The target is the bacterial coenzyme PQQ synthesis protein D (PqqD).

Target sequence: MSKLNSLAISENGFIFKPSTGESFTTNEIGLLIISFLKQGKTADEIINEITKEFDVDAISAGRDLYEYLDFLKREKMLD

Starting antibody Fv, with heavy (HC) and light (LC) chains each numbered sequentially: VH: QITLKESGPTLVKPTQTLTLTCTFSGFSPTTGYRGDSWIRQPPGKALEWLALIGAGGMTANNPSLKSRLTVTKDTSKNQVVLTMTNMDPVDTATYYCARNEGDIGFAYWGQGTLVTVSS VL: DIQMTQSPSSLSTSVGDRVTITCRASQGIDDDLAWYQQKPGKAPKLLIYEASSLQSGVASRFSGSGSGTDFTFTISSLQPEDVATYFCQQYDLSSRTFGQGTKLEIK

Predicted complex (target, then binder):
Amino acid sequence: MSKLNSLAISENGFIFKPSTGESFTTNEIGLLIISFLKQGKTADEIINEITKEFDVDAISAGRDLYEYLDFLKREKMLD
Amino acid sequence: QITLKESGPTLVKPTQTLTLTCTFSGFSPTTGYRGDSWIRQPPGKALEWLALIGAGGMTANNPSLKSRLTVTKDTSKNQVVLTMTNMDPVDTATYYCARNEGDIGFAYWGQGTLVTVSS
Amino acid sequence: DIQMTQSPSSLSTSVGDRVTITCRASQGIDDDLAWYQQKPGKAPKLLIYEASSLQSGVASRFSGSGSGTDFTFTISSLQPEDVATYFCQQYDLSSRTFGQGTKLEIK
């Protein structure tokens, strides 16, 4: 939560980590997931929103979401 | 257990764009994946990390090179692709792909491919 | 970026000797440090991760220690096959920086 809120994020998918000065780029889905996490949405709510917006089933969206959350935690972007 | 193999041209001319492909085999992507990186080593010199691509399409580039580097992933082909623009003779190096798992660092490396940049 | 400084740059010693190589980070990296062995013409091979954990299949004469900024790599009894260049590497930040390497030779 606090780590995620400290990121500086642009609409183009650019991410800046002020604590380290590191920069990252993510895609449309990655940016959308971060915005939903900042809104406090649950994993189920995020999966539902992804399946509405993209041509992907709920099982695949769920697998990709949890892989992304784990990646964010390991890169110290998510608590 | 997993095998990584770099492929692409071994000779490029100055100003040309380099495209290298890393192909993975024997891999199970559901365990411990932390992303894939490109790393280069000029002859007789230190290793230099170039770029990372991870989950959610997230990428990070070496800041000294970031405008020259693009990394993409094709999961259906088990491939990661590096594109590096405006090649110069100082970019002559062996290029490796490597995979991070868990908190282990680079446990798996390709054999490397030497790319020579000369007229 | 986190700079990684290795010492010494090269080392020549005898079979059976204890070898010590140090690595210093320009800022704290907890234990997010790996050690690699690289032989000529080969890709690096991971030996030690998380500063002190031995990778599977790596001989027990290799060890590592340290946390924060100061790290040490040790070969307890040098063997002929250990002739190589050794690198430390931090992975605390996404920009995975490497030390400049230590070339190890046998007298």
């Amino acid at each position: 939560m606090s780590k995620l809120n400290s990121l500086a994020i642009s609409e183009n998918g650019f991410i800046f980590k002020p604590s380290t000065g590191e920069s990252f780029t993510t895609n449309e889905i990655g940016l959308l997931i971060i915005s939903f996490l900042k809104q406090g949405k649950t994993a189920d709510e995020i999966i539902n929103e992804i399946t509405k917006e993209f041509d992907v089933d709920a099982i695949s969206a769920g697998r990709d979401l949890y892989e992304y959350l784990d990646f964010l935690k390991r890169e110290k972007m998510l608590d | 257990q997993i095998t990584l193999k770099e492929s692409g041209p071994t000779l490029v001319k100055p100003t040309q764009t380099l495209t290298l492909t890393c192909t993975f085999s024997g891999f199970s992507p559901t365990t411990g994946y932390r992303g894939d990186s490109w790393i280069r080593q000029p002859p007789g010199k230190a290793l230099e990390w170039l770029a990372l691509i991870g989950a959610g399409g997230m990428t990070a580039n070496n800041p000294s090179l970031k405008s020259r580097l693009t990394v993409t992933k094709d999961t259906s082909k088990n491939q990661v692709v590096l594109t590096m623009t405006n090649m110069d003779p100082v970019d002559t190096a062996t290029y490796y792909c490597a995979r991070n798992e868990g908190d282990i660092g680079f446990a798996y490396w390709g054999q490397g491919t030497l790319v020579t940049v000369s007229s | 970026d986190i700079q990684m400084t290795q010492s010494p740059s090269s080392l020549s010693t005898s079979v059976g000797d204890r070898v010590t190589i140090t690595c210093r980070a320009s800022q704290g990296i907890d234990d997010d440090l790996a050690w690699y062995q690289q032989k000529p013409g080969k890709a690096p091979k991971l030996l030690i991760y998380e500063a002190s954990s031995l990778q599977s299949g790596v001989a027990s004469r290799f060890s590592g220690s340290g946390s924060g900024t100061d790290f040490t790599f040790t070969i307890s009894s040098l063997q002929p096959e250990d002739v190589a260049t050794y690198f430390c590497q931090q992975y605390d930040l996404s920009s995975r920086t490497f030390g400049q390497g230590t070339k190890l030779e046998i007298k």

All structures and outcomes here reflect how a prediction model saw the interface, and none was measured in a laboratory.

The first variant put lysine in place of HC Gly57, in CDR-H2, and scored about level with the starting design. Like the glycine, the lysine only grazed target Thr25, Thr26 and Asn27. Elsewhere, HC Met58 reached target Leu72, while HC Arg34 lost its salt bridge to target Glu75. The position apparently had room for a long side chain but gained nothing from this one, and glycine stayed.

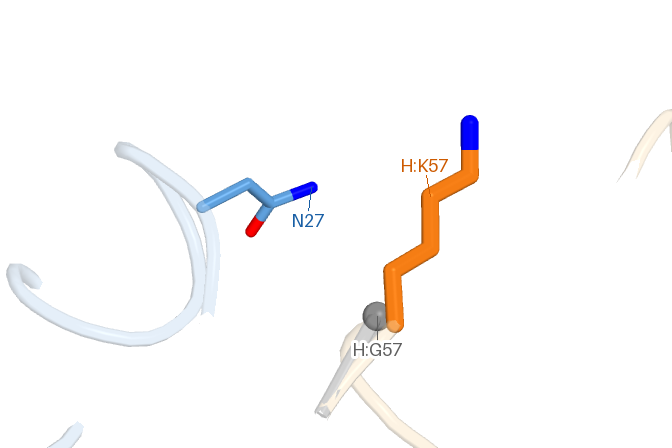
Lysine in place of HC Gly57 beside target Asn27, with the old residue in gray, the new one in orange and the target in blue. These views use one predicted model apiece and draw its polar contacts as dashes; a bond that most other predictions lack is treated as absent in the text.

Next came asparagine in place of HC Gly57, glutamine in place of HC Gly102 in CDR-H3, and aspartate in place of LC Ser94 in CDR-L3. This variant was predicted to bind far more weakly than the start, and it could not be placed reliably on the target. The serine had touched target Phe24 and formed hydrogen bonds with target Glu75 and, through its backbone, Glu22. An aspartate between two glutamates may have been repelled, though it was never tested alone.

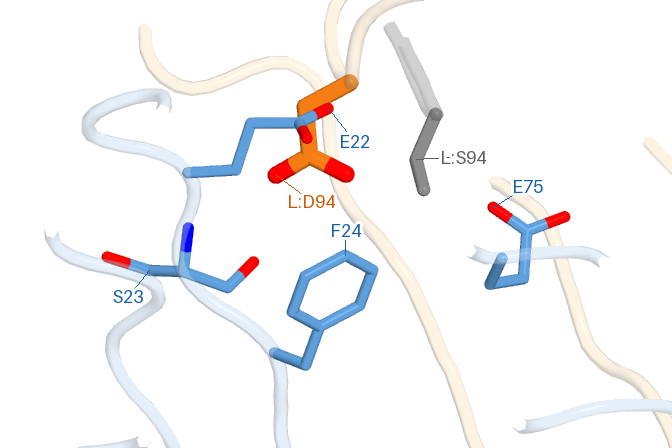
Aspartate in place of LC Ser94, laid onto the earlier design's pose, with target Glu22, Phe24 and Glu75.

Aspartate in place of HC Gly54, in CDR-H2, scored far below the start. The glycine had made only glancing contact with target Phe71, and the variant had no dependable binding pose. A carboxylate is costly to strip of water, and it may have fitted poorly beside that aromatic ring.

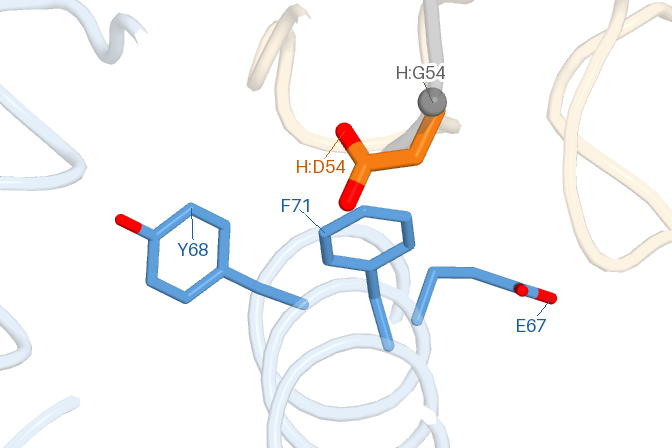
Aspartate in place of HC Gly54, with target Glu67, Tyr68 and Phe71.

Another variant combined phenylalanine in place of HC Ala55 and aspartate in place of HC Met58, both in CDR-H2, with glutamine in place of LC Leu93 in CDR-L3. Its predicted binding was much weaker than that of the start, and its position on the target was uncertain. HC Ala55 had rested against target Glu67, Tyr68 and Phe71, and LC Leu93 against target Thr20 and Glu22. HC Met58 had filled a largely hydrophobic patch formed by target Phe24, Thr26, Tyr68, Phe71 and Met77. Charge in that patch was a plausible problem, but any of the mutations could have contributed.

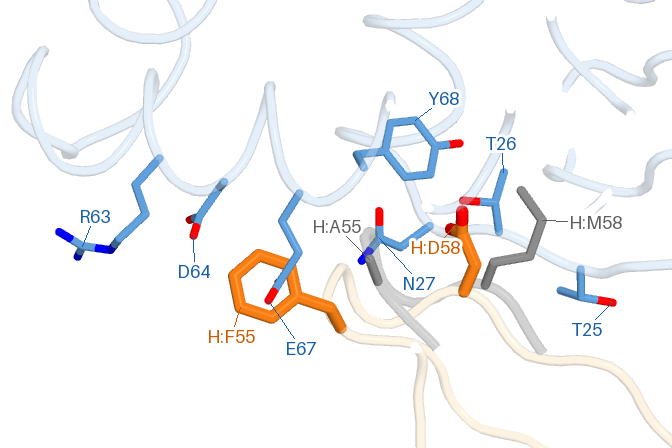
Aspartate in place of HC Met58 and phenylalanine in place of HC Ala55, laid onto the earlier design's pose, with target Thr26, Asp64, Glu67 and Tyr68.

With alanine in place of HC Met58 as its only mutation, the design scored far below the start. No trustworthy pose emerged. A methyl group cannot span the patch as methionine's long, flexible side chain had, which suggested that losing this packing was damaging even with no charge added.

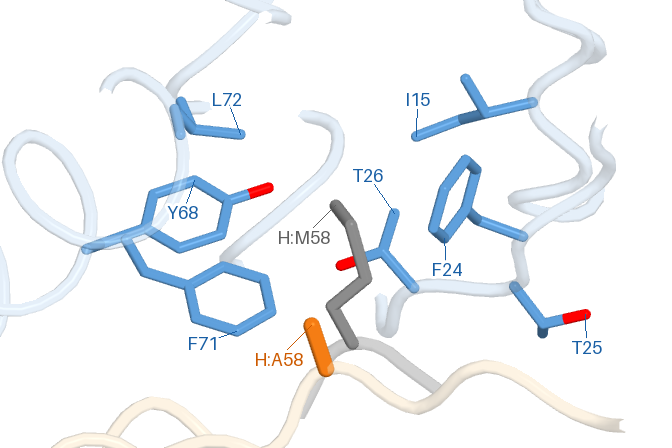
Alanine in place of HC Met58, laid onto the earlier design's pose, with target Phe24, Thr26, Tyr68 and Phe71.

Glutamate in place of HC Gly54 was predicted to bind far more weakly than the start. As with aspartate, the model settled on no clear pose, so a longer acid near target Phe71 was no remedy. Charge, bulk or the loss of glycine's backbone freedom could each have been responsible.

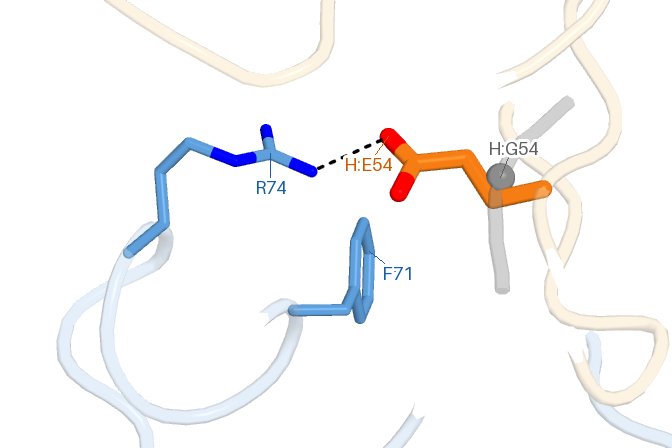
Glutamate in place of HC Gly54, with target Phe71 and Arg74.

Glutamine in place of HC Gly102, now tried alone, scored below the start. Both residues merely brushed target Arg74. HC Leu52 gained contact with target Phe71, and the salt bridge from HC Arg34 to target Glu75 disappeared. The first variant had lost that bridge at no evident cost, so the contacts did not explain this decline.

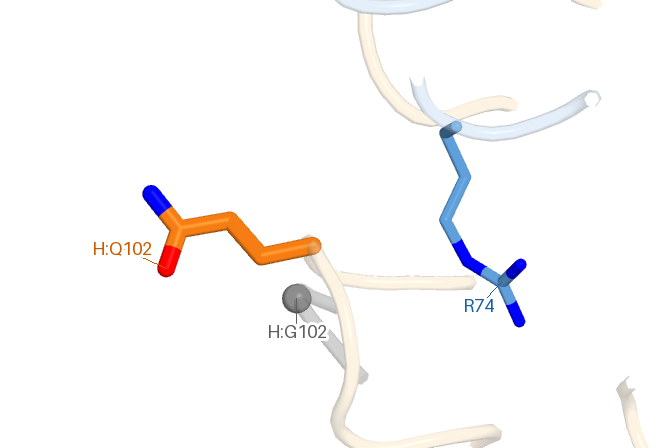
Glutamine in place of HC Gly102, with target Arg74.

Phenylalanine in place of HC Ala55 was also tried alone, and it scored far below the start. Where alanine had fitted against target Glu67, Tyr68 and Phe71, the variant yielded no reliable arrangement. The space against this target helix probably suited a methyl group much better than a ring.

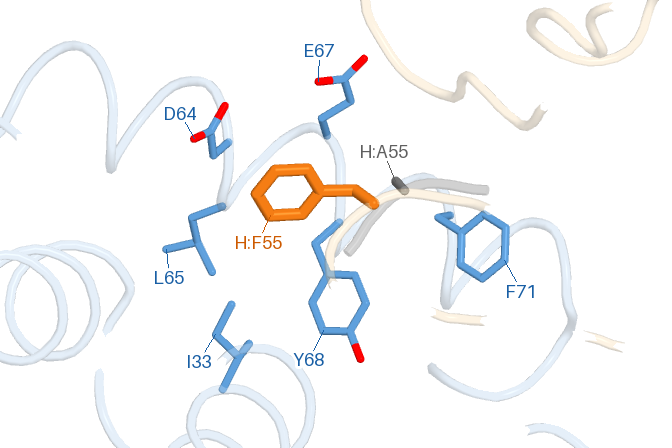
Phenylalanine in place of HC Ala55, with target Asp64, Glu67, Tyr68 and Phe71.

The next variant carried aspartate in place of HC Arg34 in CDR-H1, leucine in place of HC Met58, and lysine in place of LC Leu93. It was predicted to bind much more weakly than the start, which remained the best design so far. Its pose was too uncertain to read contacts from. The arginine had lain against target Arg74 and paired with target Glu75, so reversing its charge may have introduced repulsion. Branched leucine might also have fitted methionine's patch poorly, but the effects could not be separated.

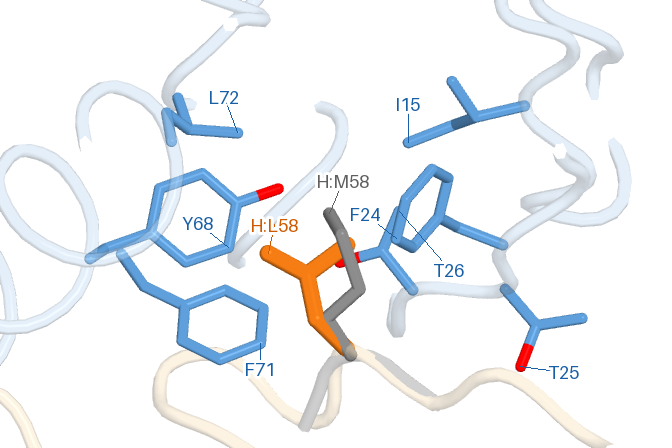
Leucine in place of HC Met58, with target Phe24, Tyr68, Phe71 and Leu72.

Aspartate in place of HC Gly57 was predicted to bind far more tightly than the start, and this became the best design so far. Whereas glycine had hardly reached the target, aspartate lay against target Asn27 and hydrogen-bonded to it. HC Gly56 also gained a backbone-to-backbone hydrogen bond with target Asn27, and HC Thr59 added a hydrogen bond to target Thr25. A short hydrogen-bond acceptor suits an asparagine amide, and it may have helped seat the loop in a way that lysine had not.

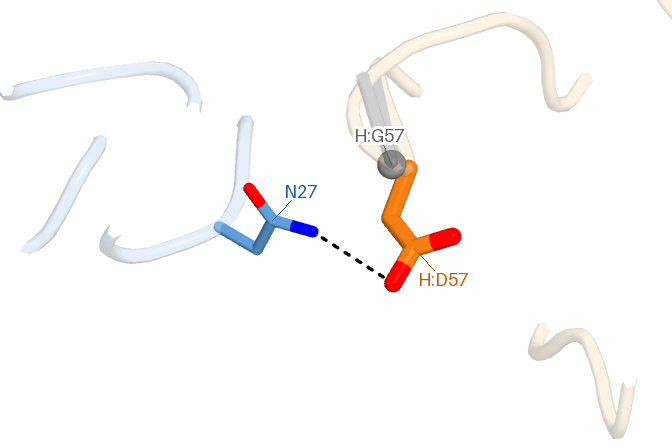
Aspartate in place of HC Gly57, with target Asn27.

On that background, methionine in place of HC Gly56 scored above the best design so far and was carried forward too. The backbone hydrogen bonds to target Thr26 and Asn27 persisted, and the new side chain reached target Ile29, Gly30, Asp64 and Tyr68. HC Asp57 lost its hydrogen bond and packing with target Asn27, so covering more of the helical surface appeared to outweigh that loss.

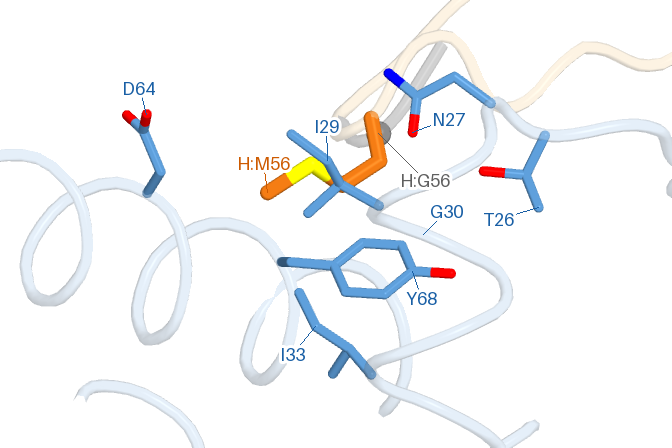
Methionine in place of HC Gly56, with target Asn27, Ile29, Gly30, Asp64 and Tyr68.

Tyrosine in place of HC Ala55 scored far below the best design so far and was dropped. It retained alanine's contacts with target Glu67, Tyr68 and Phe71 and added a hydrogen bond to that glutamate, but HC Met56 lost touch with target Asp64. Taken with the phenylalanine result, this pointed to crowding that an extra hydrogen bond could not repay.

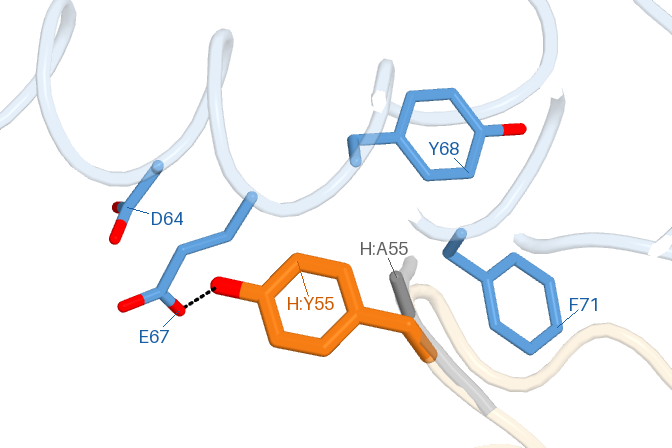
Tyrosine in place of HC Ala55, with target Asp64, Glu67, Tyr68 and Phe71.

Isoleucine in place of HC Asp57 was then combined with glutamate in place of LC Asp32, in CDR-L1, and valine in place of LC Ser94. Predicted binding was far weaker than for the best design so far, and none of these was kept. The isoleucine leaned on target Asn27, the glutamate kept the salt bridge to target Lys76 and added one to target Arg74, and HC Leu52 met target Phe71. The valine pressed against target Glu22, Phe24 and Glu75 but lacked serine's hydrogen bond to the last of these. Covering carboxylates with a nonpolar group may have been costly, although the cause was not isolated.

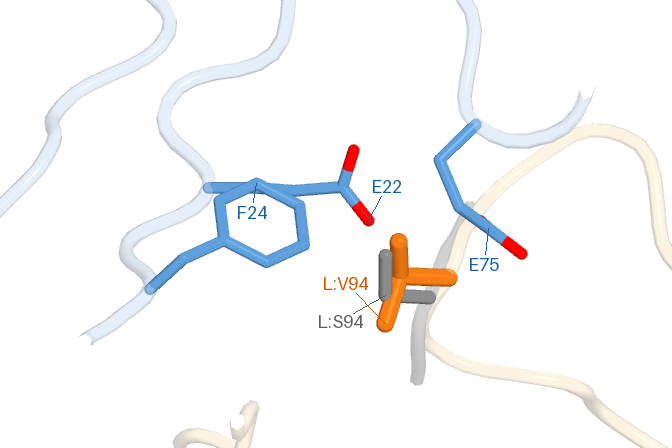
Valine in place of LC Ser94, with target Glu22, Phe24 and Glu75.

A further variant had threonine in place of HC Gly32 and alanine in place of HC Gly35, both in CDR-H1, along with alanine in place of HC Ile104 in CDR-H3. It was predicted to bind more tightly than the best design so far, and all three mutations were retained. None of these positions had more than marginal target contact, before or after. Instead, HC Tyr33 gained packing against target Phe71 and Arg74 and a hydrogen bond to target Glu75, while HC Arg34 left target Arg74. The mutations may have acted indirectly by reshaping CDR-H1, and the credit belonged to the set.

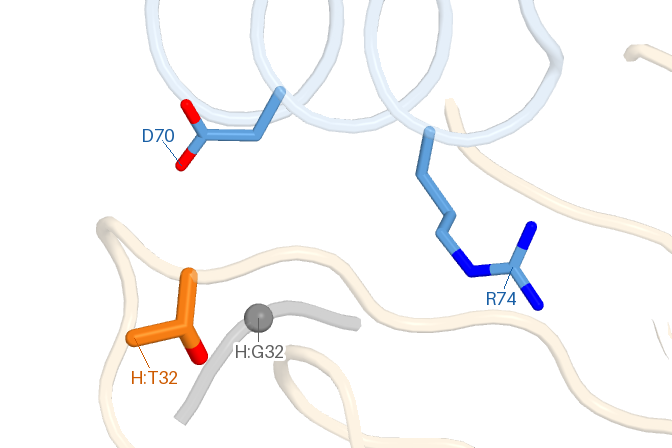
Threonine in place of HC Gly32, with target Asp70 and Arg74.

Tryptophan in place of HC Tyr33, tyrosine in place of HC Gly54 and tryptophan in place of LC Tyr91, in CDR-L3, together scored far below the best design so far. HC Trp33 stayed against target Asp70, Phe71 and Arg74 but lost both packing and hydrogen bonding with target Glu75. LC Trp91 kept the backbone hydrogen bond to target Arg74 without tyrosine's packing. HC Tyr54 lay on target Glu67, Tyr68 and Phe71 and bonded to the glutamate's backbone. Despite some gains elsewhere, HC Ala55 lost target Phe71, HC Met58 lost target Met77, and LC Asp32 lost its salt bridge to target Lys76. The added bulk seemed to disturb an existing fit, though no single ring could be blamed.

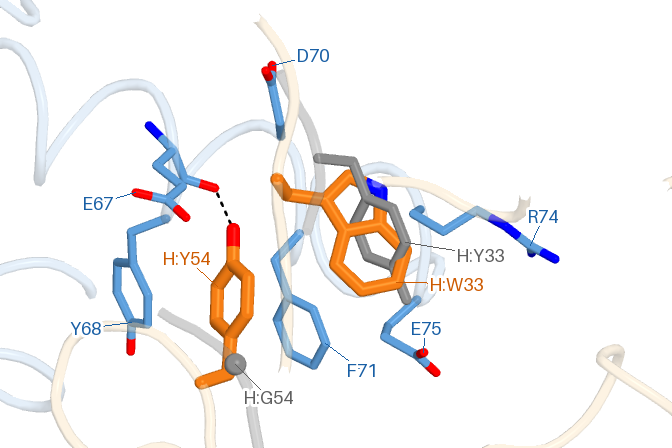
Tryptophan in place of HC Tyr33 and tyrosine in place of HC Gly54, with target Glu67, Tyr68, Phe71, Arg74 and Glu75.

The best design overall carried HC Thr32, Ala35, Met56, Asp57 and Ala104, with the LC unchanged. Its interface was modelled with confidence, and it was predicted to bind far more tightly than the start.

Final sequence: VH: QITLKESGPTLVKPTQTLTLTCTFSGFSPTTTYRADSWIRQPPGKALEWLALIGAMDMTANNPSLKSRLTVTKDTSKNQVVLTMTNMDPVDTATYYCARNEGDAGFAYWGQGTLVTVSS VL: DIQMTQSPSSLSTSVGDRVTITCRASQGIDDDLAWYQQKPGKAPKLLIYEASSLQSGVASRFSGSGSGTDFTFTISSLQPEDVATYFCQQYDLSSRTFGQGTKLEIK

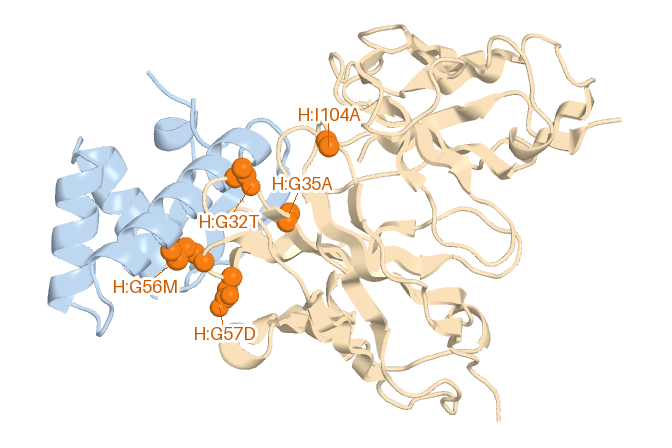
The whole final complex, with the target in pale blue, the binder in pale orange and the side chains that differ from the start as orange spheres.

Against PqqD, the predictions favored a CDR-H2 with long, flexible, nonpolar side chains: HC Met58 in the patch around target Phe24, Tyr68 and Phe71, and HC Met56 toward target Ile29 and Tyr68. They also favored aspartate at HC position 57, with hydrogen bonds from HC Thr59 and the HC Met56 backbone along target Thr25 to Asn27. Around this core, the preferred design set HC Tyr33 against the target helix and met the target's charges with polar partners: HC Arg34 for Glu67, LC Asp32 and Asp92 for Lys76, and HC Tyr33, LC Ser94 and LC Arg96 for Glu75.

The predictions disfavored acids in place of HC Gly54, aromatic rings in place of HC Ala55, alanine in place of HC Met58 and, less strongly, glutamine in place of HC Gly102. Replacing LC Ser94 also looked unpromising, though it was only tried alongside other mutations. Added contacts alone were a poor guide, and the favored pattern kept HC positions 54 and 55 small while the neighboring methionines reached into the target's hydrophobic surface.